# Reading a minibinder's interface with phosphoheptose isomerase

The surface this binder covers is a patch of loops and a short stretch of strand on phosphoheptose isomerase from Candidatus Roizmanbacteria. It mixes methionines, prolines and aromatic rings with exposed backbone and a glutamate. The binder is a helical protein of 88 residues. Every structure and outcome here comes from a model's prediction, and none from an experiment.

Target sequence: MQLVEKQIHELGFIVKEKNDTRPWGVYFTFQINSLPAFINEFYHHLDIDTTTTSLSPKLLIIDPGHRLSWQYHNRRVNIWKVIAGEVAIPMNWTDREMPGLHYYPGEVVTIPSGMRHRLTALDTWAIIAEIWQHTDPHNLSNEEDIIRLSDDYGRAGTS

Starting binder: MKNREEHKKILEKAIKAIAEKNAKALKKARKETKKVYKEIKDELGEKEKRVVQRALDILFLLILAGAGDERSVEYYAEELQKSIDKHF

Computed backbone of the complex, before any changes:
């Protein structure tokens, strides 16, 4: 963990929040003025419009063998780039969880608003560069926008 | 030969089969993609091999799901097309 925090500072990202209370691992959010550097570092090959869309950059660090809840959110699109580790990401428009496709470092996954999804770190630590692309500029998404359908840690049904 | 364009056409046929939401079309597309992949595997770079493997995995998933939810099918077709455009 200390090595990741050192790399964050060396890349010039200004941390807004570090949250280590999640049972699956840790996430970081960054000050909005770090957004151009974040995109340049992780998403330079994508045509992401930073001028007309509200964006929030995050970094997720998932413990080996741990996974997020089977969930969806209504006011954001998540864009995930795998930075480290192999992950499984089941996705479905219905509540039925299907086997997830595997994703490797360098791969990008777009998760539309309303799409049910989960992120599982397999045998090693996984690191995800996440962009929240907010879909309602008058009601930005937040952590309360998560609707959990099932959860390994007893959080299901919270929304 | 015009290998990259021909290779791209096989994957685009897979996308078309996904969009038809038809189990017979999915099974045919998977069989054809596997056959062509065996023939050209040594001509592909690692990223291109990854795209073909992704297409086979998506086809298999959709065969298991019985061409289930229409929006999920559309999602996978769009994501595969993006991957083809990026690497081929």
């Amino acid at each position: 963990m200390q090595l990741v925090e050192k790399q964050i500072h060396e890349l010039g990202f200004i941390v807004k929040e570090k949250n280590d209370t999640r049972p699956w691992g840790v996430y970081f959010t960054f000050q909005i003025n770090s957004l151009p550097a974040f995109i340049n570092e992780f998403y330079h090959h994508l045509d992401i419009d930073t001028t007309t869309t509200s964006l929030s950059p995050k970094l997720l660090i998932i413990d080996p063998g741990h996974r997020l809840s089977w969930q969806y959110h209504n006011r954001r699109v998540n864009i995930w780039k795998v930075i480290a580790g192999e992950v499984a990401i089941p996705m479905n428009w219905t509540d039925r969880e299907m086997p997830g496709l595997h994703y490797y470092p360098g791969e990008v996954v777009t998760i539309p608003s309303g799409m049910r999804h989960r992120l599982t770190a397999l045998d090693t630590w996984a690191i995800i560069a996440e962009i929240w692309q907010h879909t309602d500029p008058h009601n930005l998404s937040n952590e309360e926008d998560i609707i959990r359908l099932s959860d390994d840690y007893g959080r299901a049904g919270t929304s | 030969m015009k290998n990259r364009e021909e290779h791209k056409k096989i994957l685009e046929k897979a996308i078309k089969a996904i969009a038809e939401k038809n189990a017979k079309a999915l099974k045919k597309a998977r069989k054809e993609t596997k056959k062509v992949y065996k023939e050209i595997k040594d001509e592909l770079g690692e990223k291109e091999k990854r795209v073909v493997q992704r297409a086979l995995d998506i086809l298999f998933l959709l065969i298991l799901a019985g061409a289930g939810d229409e929006r999920s099918v559309e999602y996978y077709a769009e994501e595969l097309q993006k991957s083809i455009d990026k690497h081929f």

The binder meets the target mainly through its third and fourth helices. From helix 3, Arg50 and Arg54 form salt bridges with the target's Glu107, while Leu61 lies against its Met98. Asp69, in the connecting loop, touches the target's Thr94. From helix 4, Arg71, Ser72, Tyr75 and Tyr76 cover the target's Met91 to Trp93 and their neighbors. Each round changes the parent, meaning the best design so far, and is judged against it.

1. Predicted binding, given F60E, rises. Neither the old phenylalanine nor the new glutamate on helix 3 keeps a steady contact with the target, so the contacts don't explain the gain. F60E joins the parent.

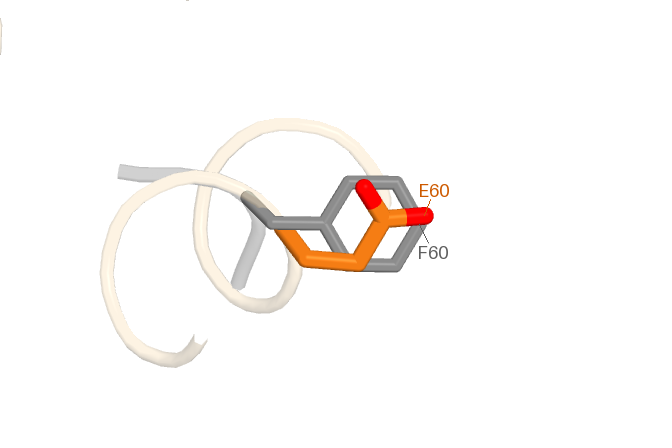
F60E with no target residue near enough to draw, in the close-up colors of gray for the old side chain, orange for the new and blue for the target. The close-ups each come from a single predicted structure, whose polar contacts are dashed; a bond that most other predictions lack is treated as absent in the text.

2. The way I see it, R71Y is a large loss for predicted binding. The binder's Arg71 rests against the target's Trp93, but with tyrosine there the model cannot place the binder reliably. A rigid ring may not fit where a flexible chain does. The parent keeps arginine.

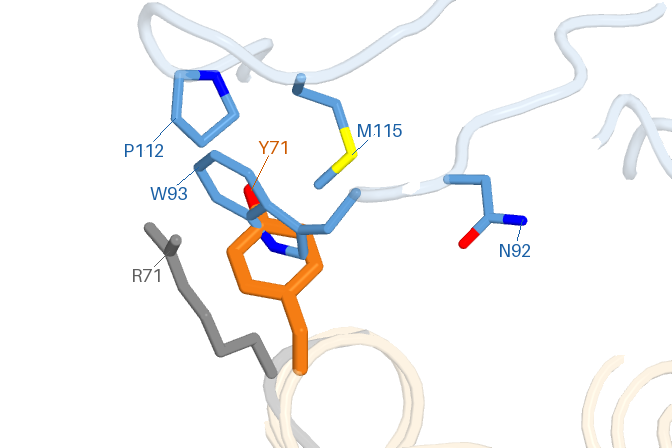
R71Y overlaid on the parent's pose, with the target's Asn92, Trp93, Pro112 and Met115.

3. When you put Q53R/R71G into the binder, predicted affinity falls. Binder position 53 has no lasting contact either way, while Gly71 gives up the packing on the target's Trp93 and only grazes that loop. The binder's Ser72 and Tyr75 also lose hydrogen bonds to target backbone. I suspect the glycine, though this pair cannot separate the changes. Neither is kept.

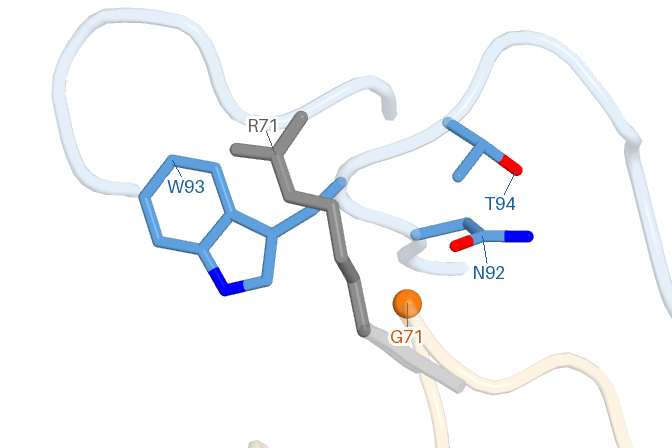
R71G, with the old binder overlaid on the new pose, beside the target's Asn92, Trp93 and Thr94.

4. L64K is worth a look, because it improves predicted binding. Leu64 on helix 3 only brushes the target's Arg96, and the lysine has no steady partner. Nearby, the binder's Leu61 gains packing on the target's Pro99, so the benefit may be indirect. L64K is carried forward.

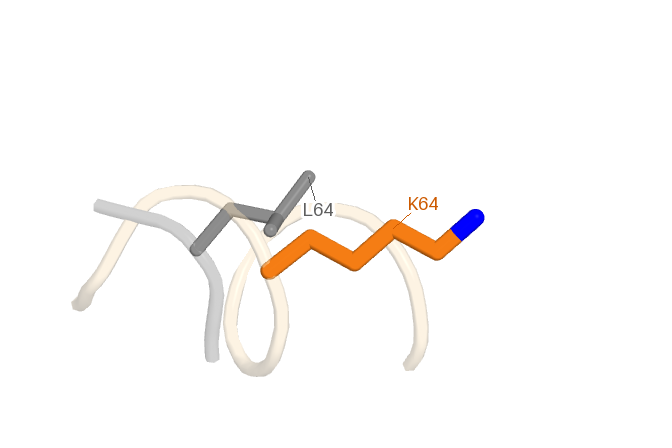
L64K, with no target residue close enough to show.

5. In the model, R54V leaves the binder about as sticky as before. The binder's Arg54 pairs with the target's Glu107, packs on Tyr103 and hydrogen-bonds to the backbone of His102. Valine does none of this. The binder's Arg50 picks up a bond to that same backbone, which may compensate. The parent stays as it is.

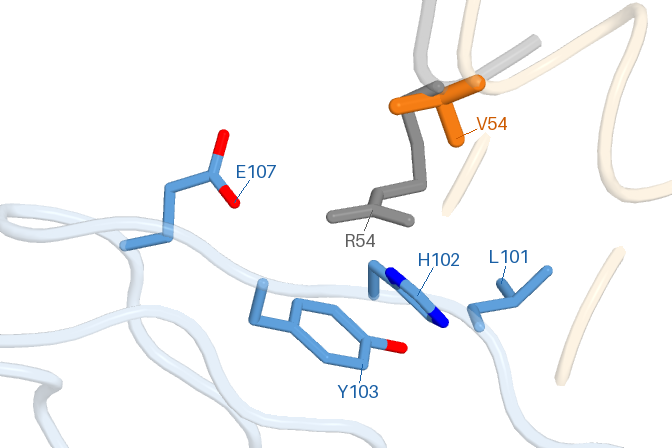
R54V beside the target's Leu101, His102, Tyr103 and Glu107.

6. Computed binding, given S72F, drops. The binder's Ser72 hydrogen-bonds to the target's Asn92 and the backbone of Trp93. Phenylalanine trades those bonds for packing on the target's Asn92 and Met98, and the binder's Asp69 loses touch with Thr94. The ring's shape may suit this loop too poorly to repay the lost bonds. It is not kept.

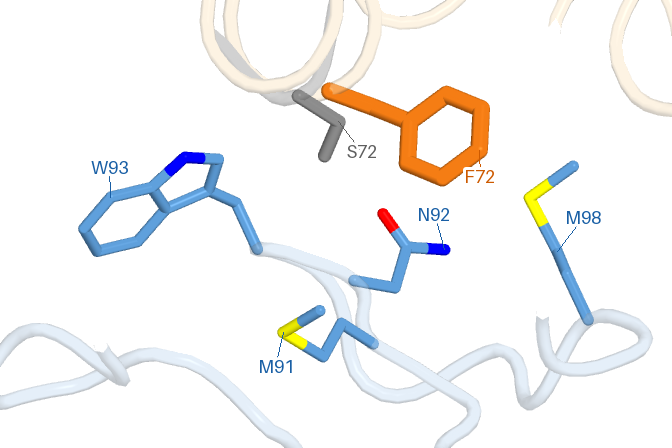
S72F among the target's Met91, Asn92, Trp93 and Met98.

7. As I read the prediction, D57M is a heavy loss for binding. Asp57 on helix 3 scarcely reaches the target's Leu101, yet the methionine variant has no trustworthy pose. So faint a contact doesn't explain the result, although a longer side chain could crowd the interface. Aspartate stays.

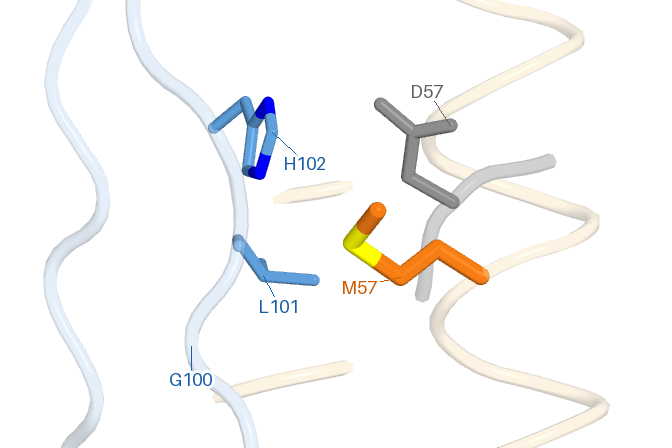
D57M near the target's Gly100, Leu101 and His102.

8. Put Y75Q into the binder and predicted affinity falls sharply. The binder's Tyr75 lies against the target's Met91, Pro112 and Met115 and hydrogen-bonds to the backbone of Thr110. Glutamine preserves the bond and much of the packing, but loses Met91. This suggests that the greasy patch needs the ring's broad face, and a hydrogen bond is not enough. The parent keeps tyrosine.

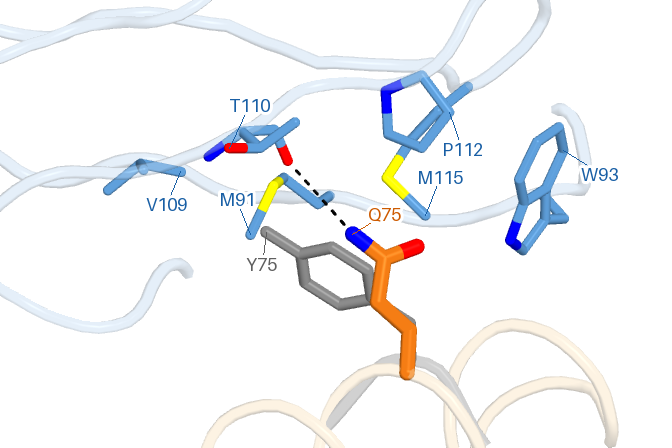
Y75Q with the target's Met91, Trp93, Val109, Thr110, Pro112 and Met115.

9. A19K/S72M is worth a look, because it improves modelled binding. Position 19, on the binder's first helix, has no steady target contact before or after. Met72 gives up serine's hydrogen bonds and nestles against the target's Met91, Asn92, Trp93 and Met115. The binder's Asp69 also gains a backbone hydrogen bond with Asn92 and packing on Trp93. A flexible nonpolar chain may settle where phenylalanine could not, but the credit belongs to the pair. Both changes enter the parent.

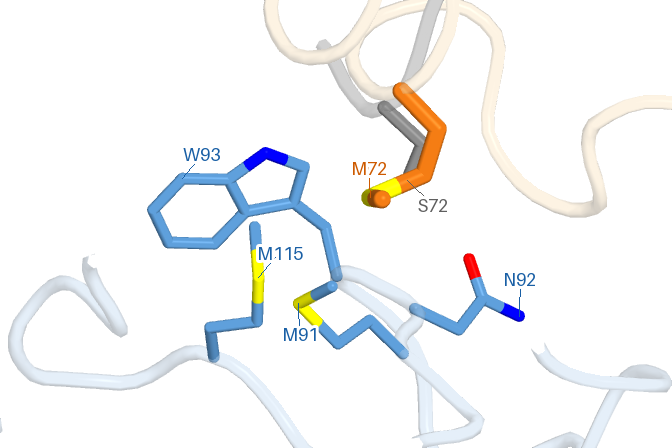
S72M among the target's Met91, Asn92, Trp93 and Met115.

10. R71G/M72A renders the binder far less sticky in the prediction. Gly71 only skims the target's Trp93 loop. Ala72 makes a backbone hydrogen bond with the target's Asn92 and touches Met98, but loses methionine's broad packing. The binder's Asp69 also lets go of the loop, and new contacts along helix 3 apparently cannot make up for it. Both changes are dropped.

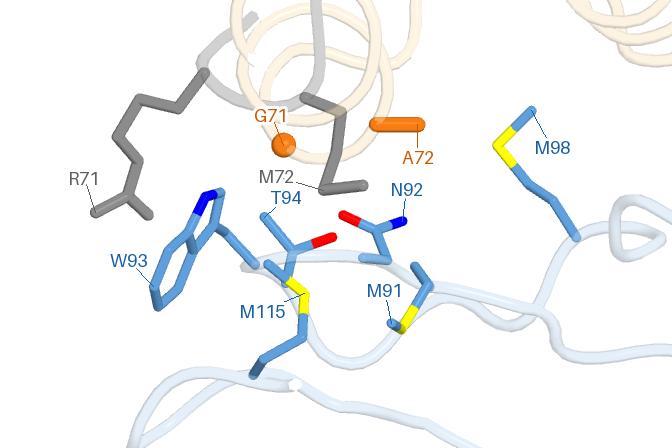
M72A and R71G with the target's Met91, Asn92, Trp93, Thr94, Met98 and Met115.

11. Predicted binding, given R71I/E79L, declines. Isoleucine still packs on the target's Trp93, and Leu79 on helix 4 just brushes the target's Leu101 and Tyr103, where glutamate had no steady contact. Meanwhile the binder's Ala65 leaves the target's Pro99, and its Asp69 loses Asn92 and Trp93. Either change could be responsible, and neither is kept.

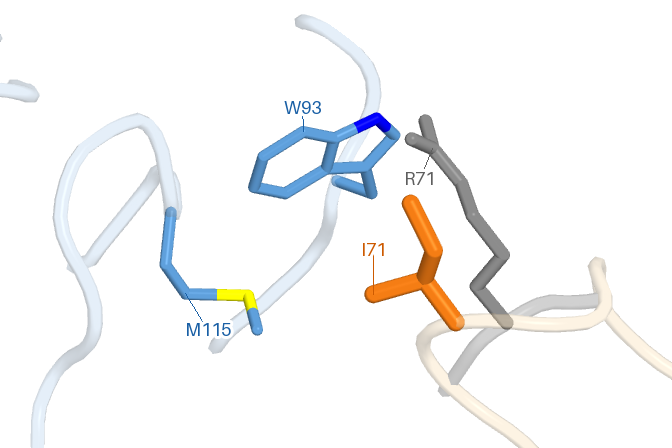
R71I beside the target's Trp93 and Met115.

12. To my eye, R71G alone is a large loss for predicted binding. Glycine hardly reaches the target's Asn92 and Trp93. The binder's Asp69 rearranges its hydrogen bonds, while Arg50 and Ala65 lose packing on the target's Tyr104 and Pro99. Removing the side chain uncovers the tryptophan and may also loosen helix 4. This change could account for the losses in rounds 3 and 10, and it is rejected.

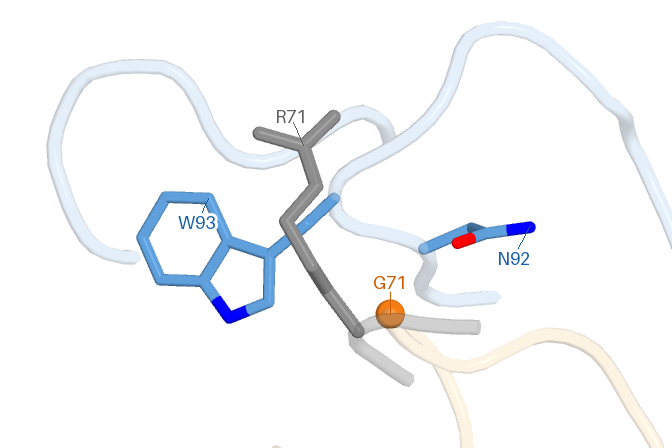
R71G, with the old binder overlaid on the new pose, beside the target's Asn92 and Trp93.

13. When you put Q53R into the binder, predicted affinity holds about steady. Neither side chain at this helix 3 position settles against the target. That supports blaming the glycine in round 3, though the parent has changed since then. Glutamine stays.

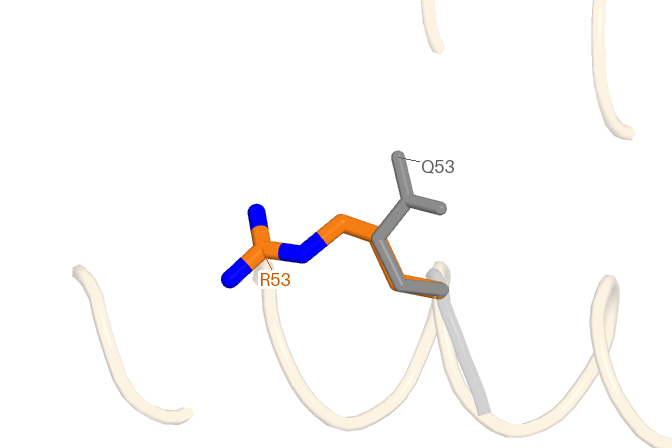
Q53R, with no target residue near enough to draw.

14. R50A is worth a look, because it severely impairs predicted binding. The binder's Arg50 packs on the target's Tyr104 and forms a salt bridge with Glu107, and alanine does neither. Arginine likely suits this spot because it offers both a long stem for the ring and a positive tip for the acid. The parent keeps it.

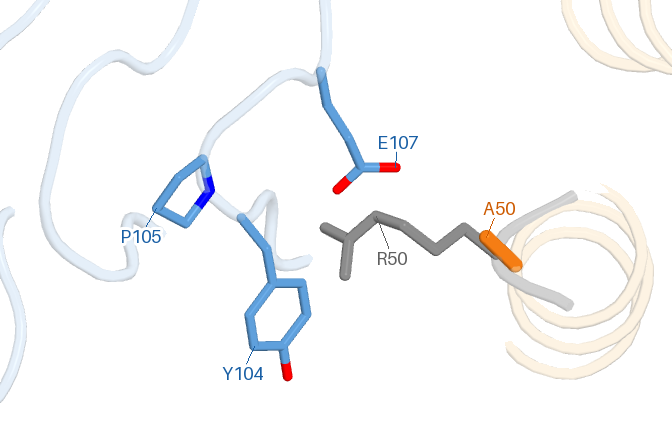
R50A facing the target's Tyr104, Pro105 and Glu107.

15. R54M/K86N makes the modelled binder much less sticky. Met54 loses arginine's contacts with the target's Tyr103 and Glu107, and Asn86, late in helix 4, loses lysine's packing on the target's His45. The binder adopts a different pose, with Met54 just grazing the target's Met98. Since valine was tolerated at 54 in an earlier parent, the missing salt bridge alone is a doubtful explanation. Neither change is isolated, and both are discarded.

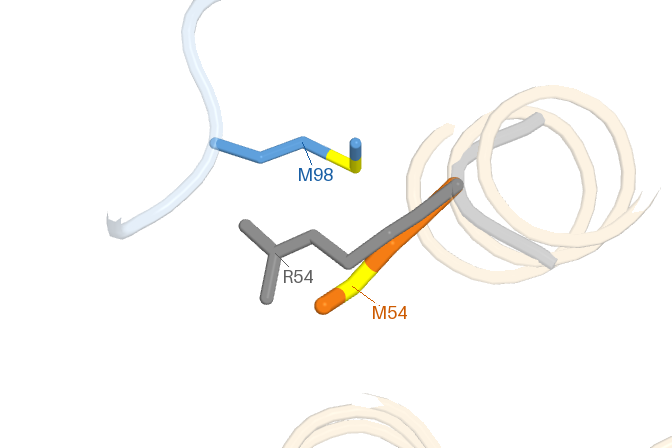
R54M, with the old binder overlaid on the new pose, near the target's Met98.

16. Computed binding, given R71E, drops. Glutamate still packs on the target's Trp93 and adds a backbone hydrogen bond with it. However, the binder's Ala65 and Asp69 lose the same contacts as in round 11. Merely touching the tryptophan seems insufficient, and arginine's length and positive charge may both help beside an aromatic ring. Arginine stays.

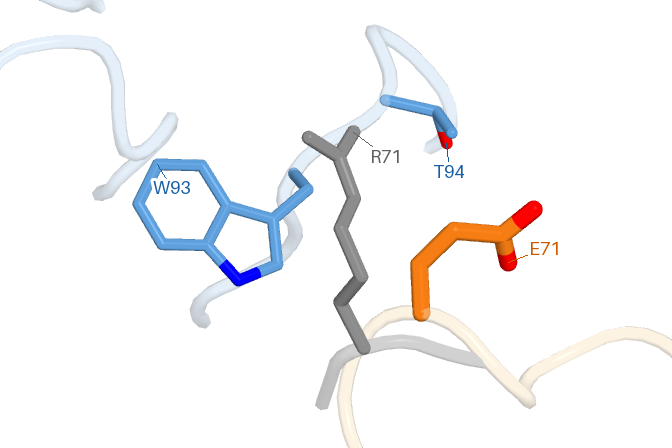
R71E beside the target's Trp93 and Thr94.

17. The way I see it, Y75A is a major loss for predicted binding. Alanine is too short to reproduce tyrosine's packing on the target's Met91 and Met115 and cannot supply its bond to Thr110. The model finds no dependable pose. Together with the glutamine result, this points to the ring as an anchor. The parent is unchanged.

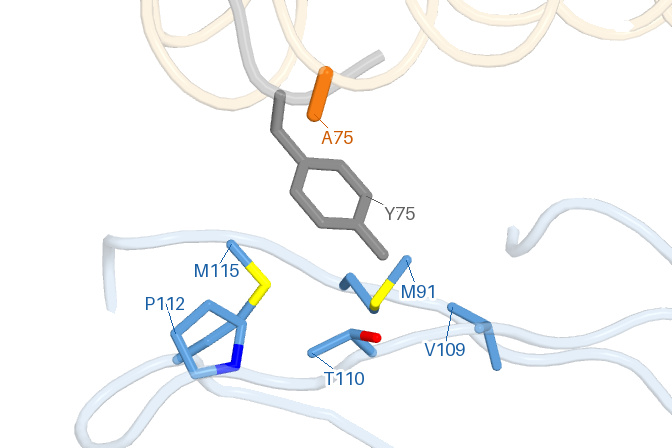
Y75A with the target's Met91, Val109, Thr110, Pro112 and Met115.

The best design is the parent from round 9, carrying A19K/F60E/L64K/S72M. It is predicted to bind far better than the starting binder, and its modelled interface is a confident one.

Final binder: MKNREEHKKILEKAIKAIKEKNAKALKKARKETKKVYKEIKDELGEKEKRVVQRALDILELLIKAGAGDERMVEYYAEELQKSIDKHF

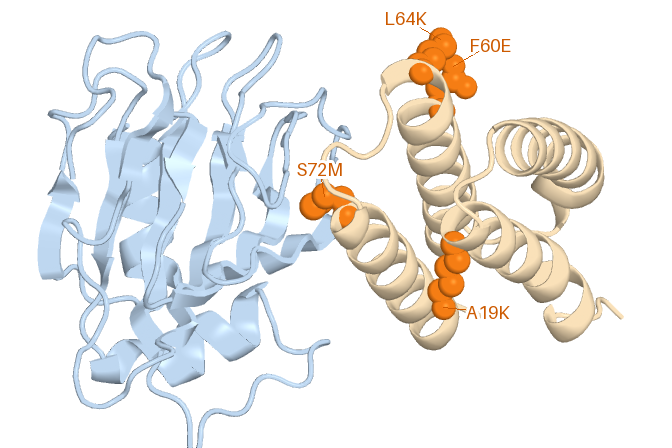
The final complex, with the target in pale blue, the binder in pale orange and the side chains that differ from the start as orange spheres.

So what does this target want? The predictions favor close cover of the patch around its Met91, Trp93 and Met115. On the binder, that means tyrosine at 75, arginine at 71 and a flexible nonpolar chain such as methionine at 72, although that methionine was gained only alongside Lys19. Asp69 sits against the same target loop, and several weaker variants disturb it.

Toward the other end, the predictions favor arginine at binder position 50, meeting the target's Tyr104 and Glu107. Arg54 shares that glutamate but appears more dispensable. In between, the binder's Ile58, Leu61, Ala65 and Tyr76 cover the target's Pro99 and Leu101, while its Lys86 reaches His45. Charged residues are preferred to the original greasy ones at binder positions 60 and 64, despite making no steady contact.

The predictions argue against shrinking the binder's side chains at 50, 71 or 75, placing aromatic rings at 71 or 72, and swapping Asp57 for methionine. They also caution against trusting a hydrogen bond on its own, since Gln75 keeps one and Glu71 adds one, yet both are predicted to weaken binding.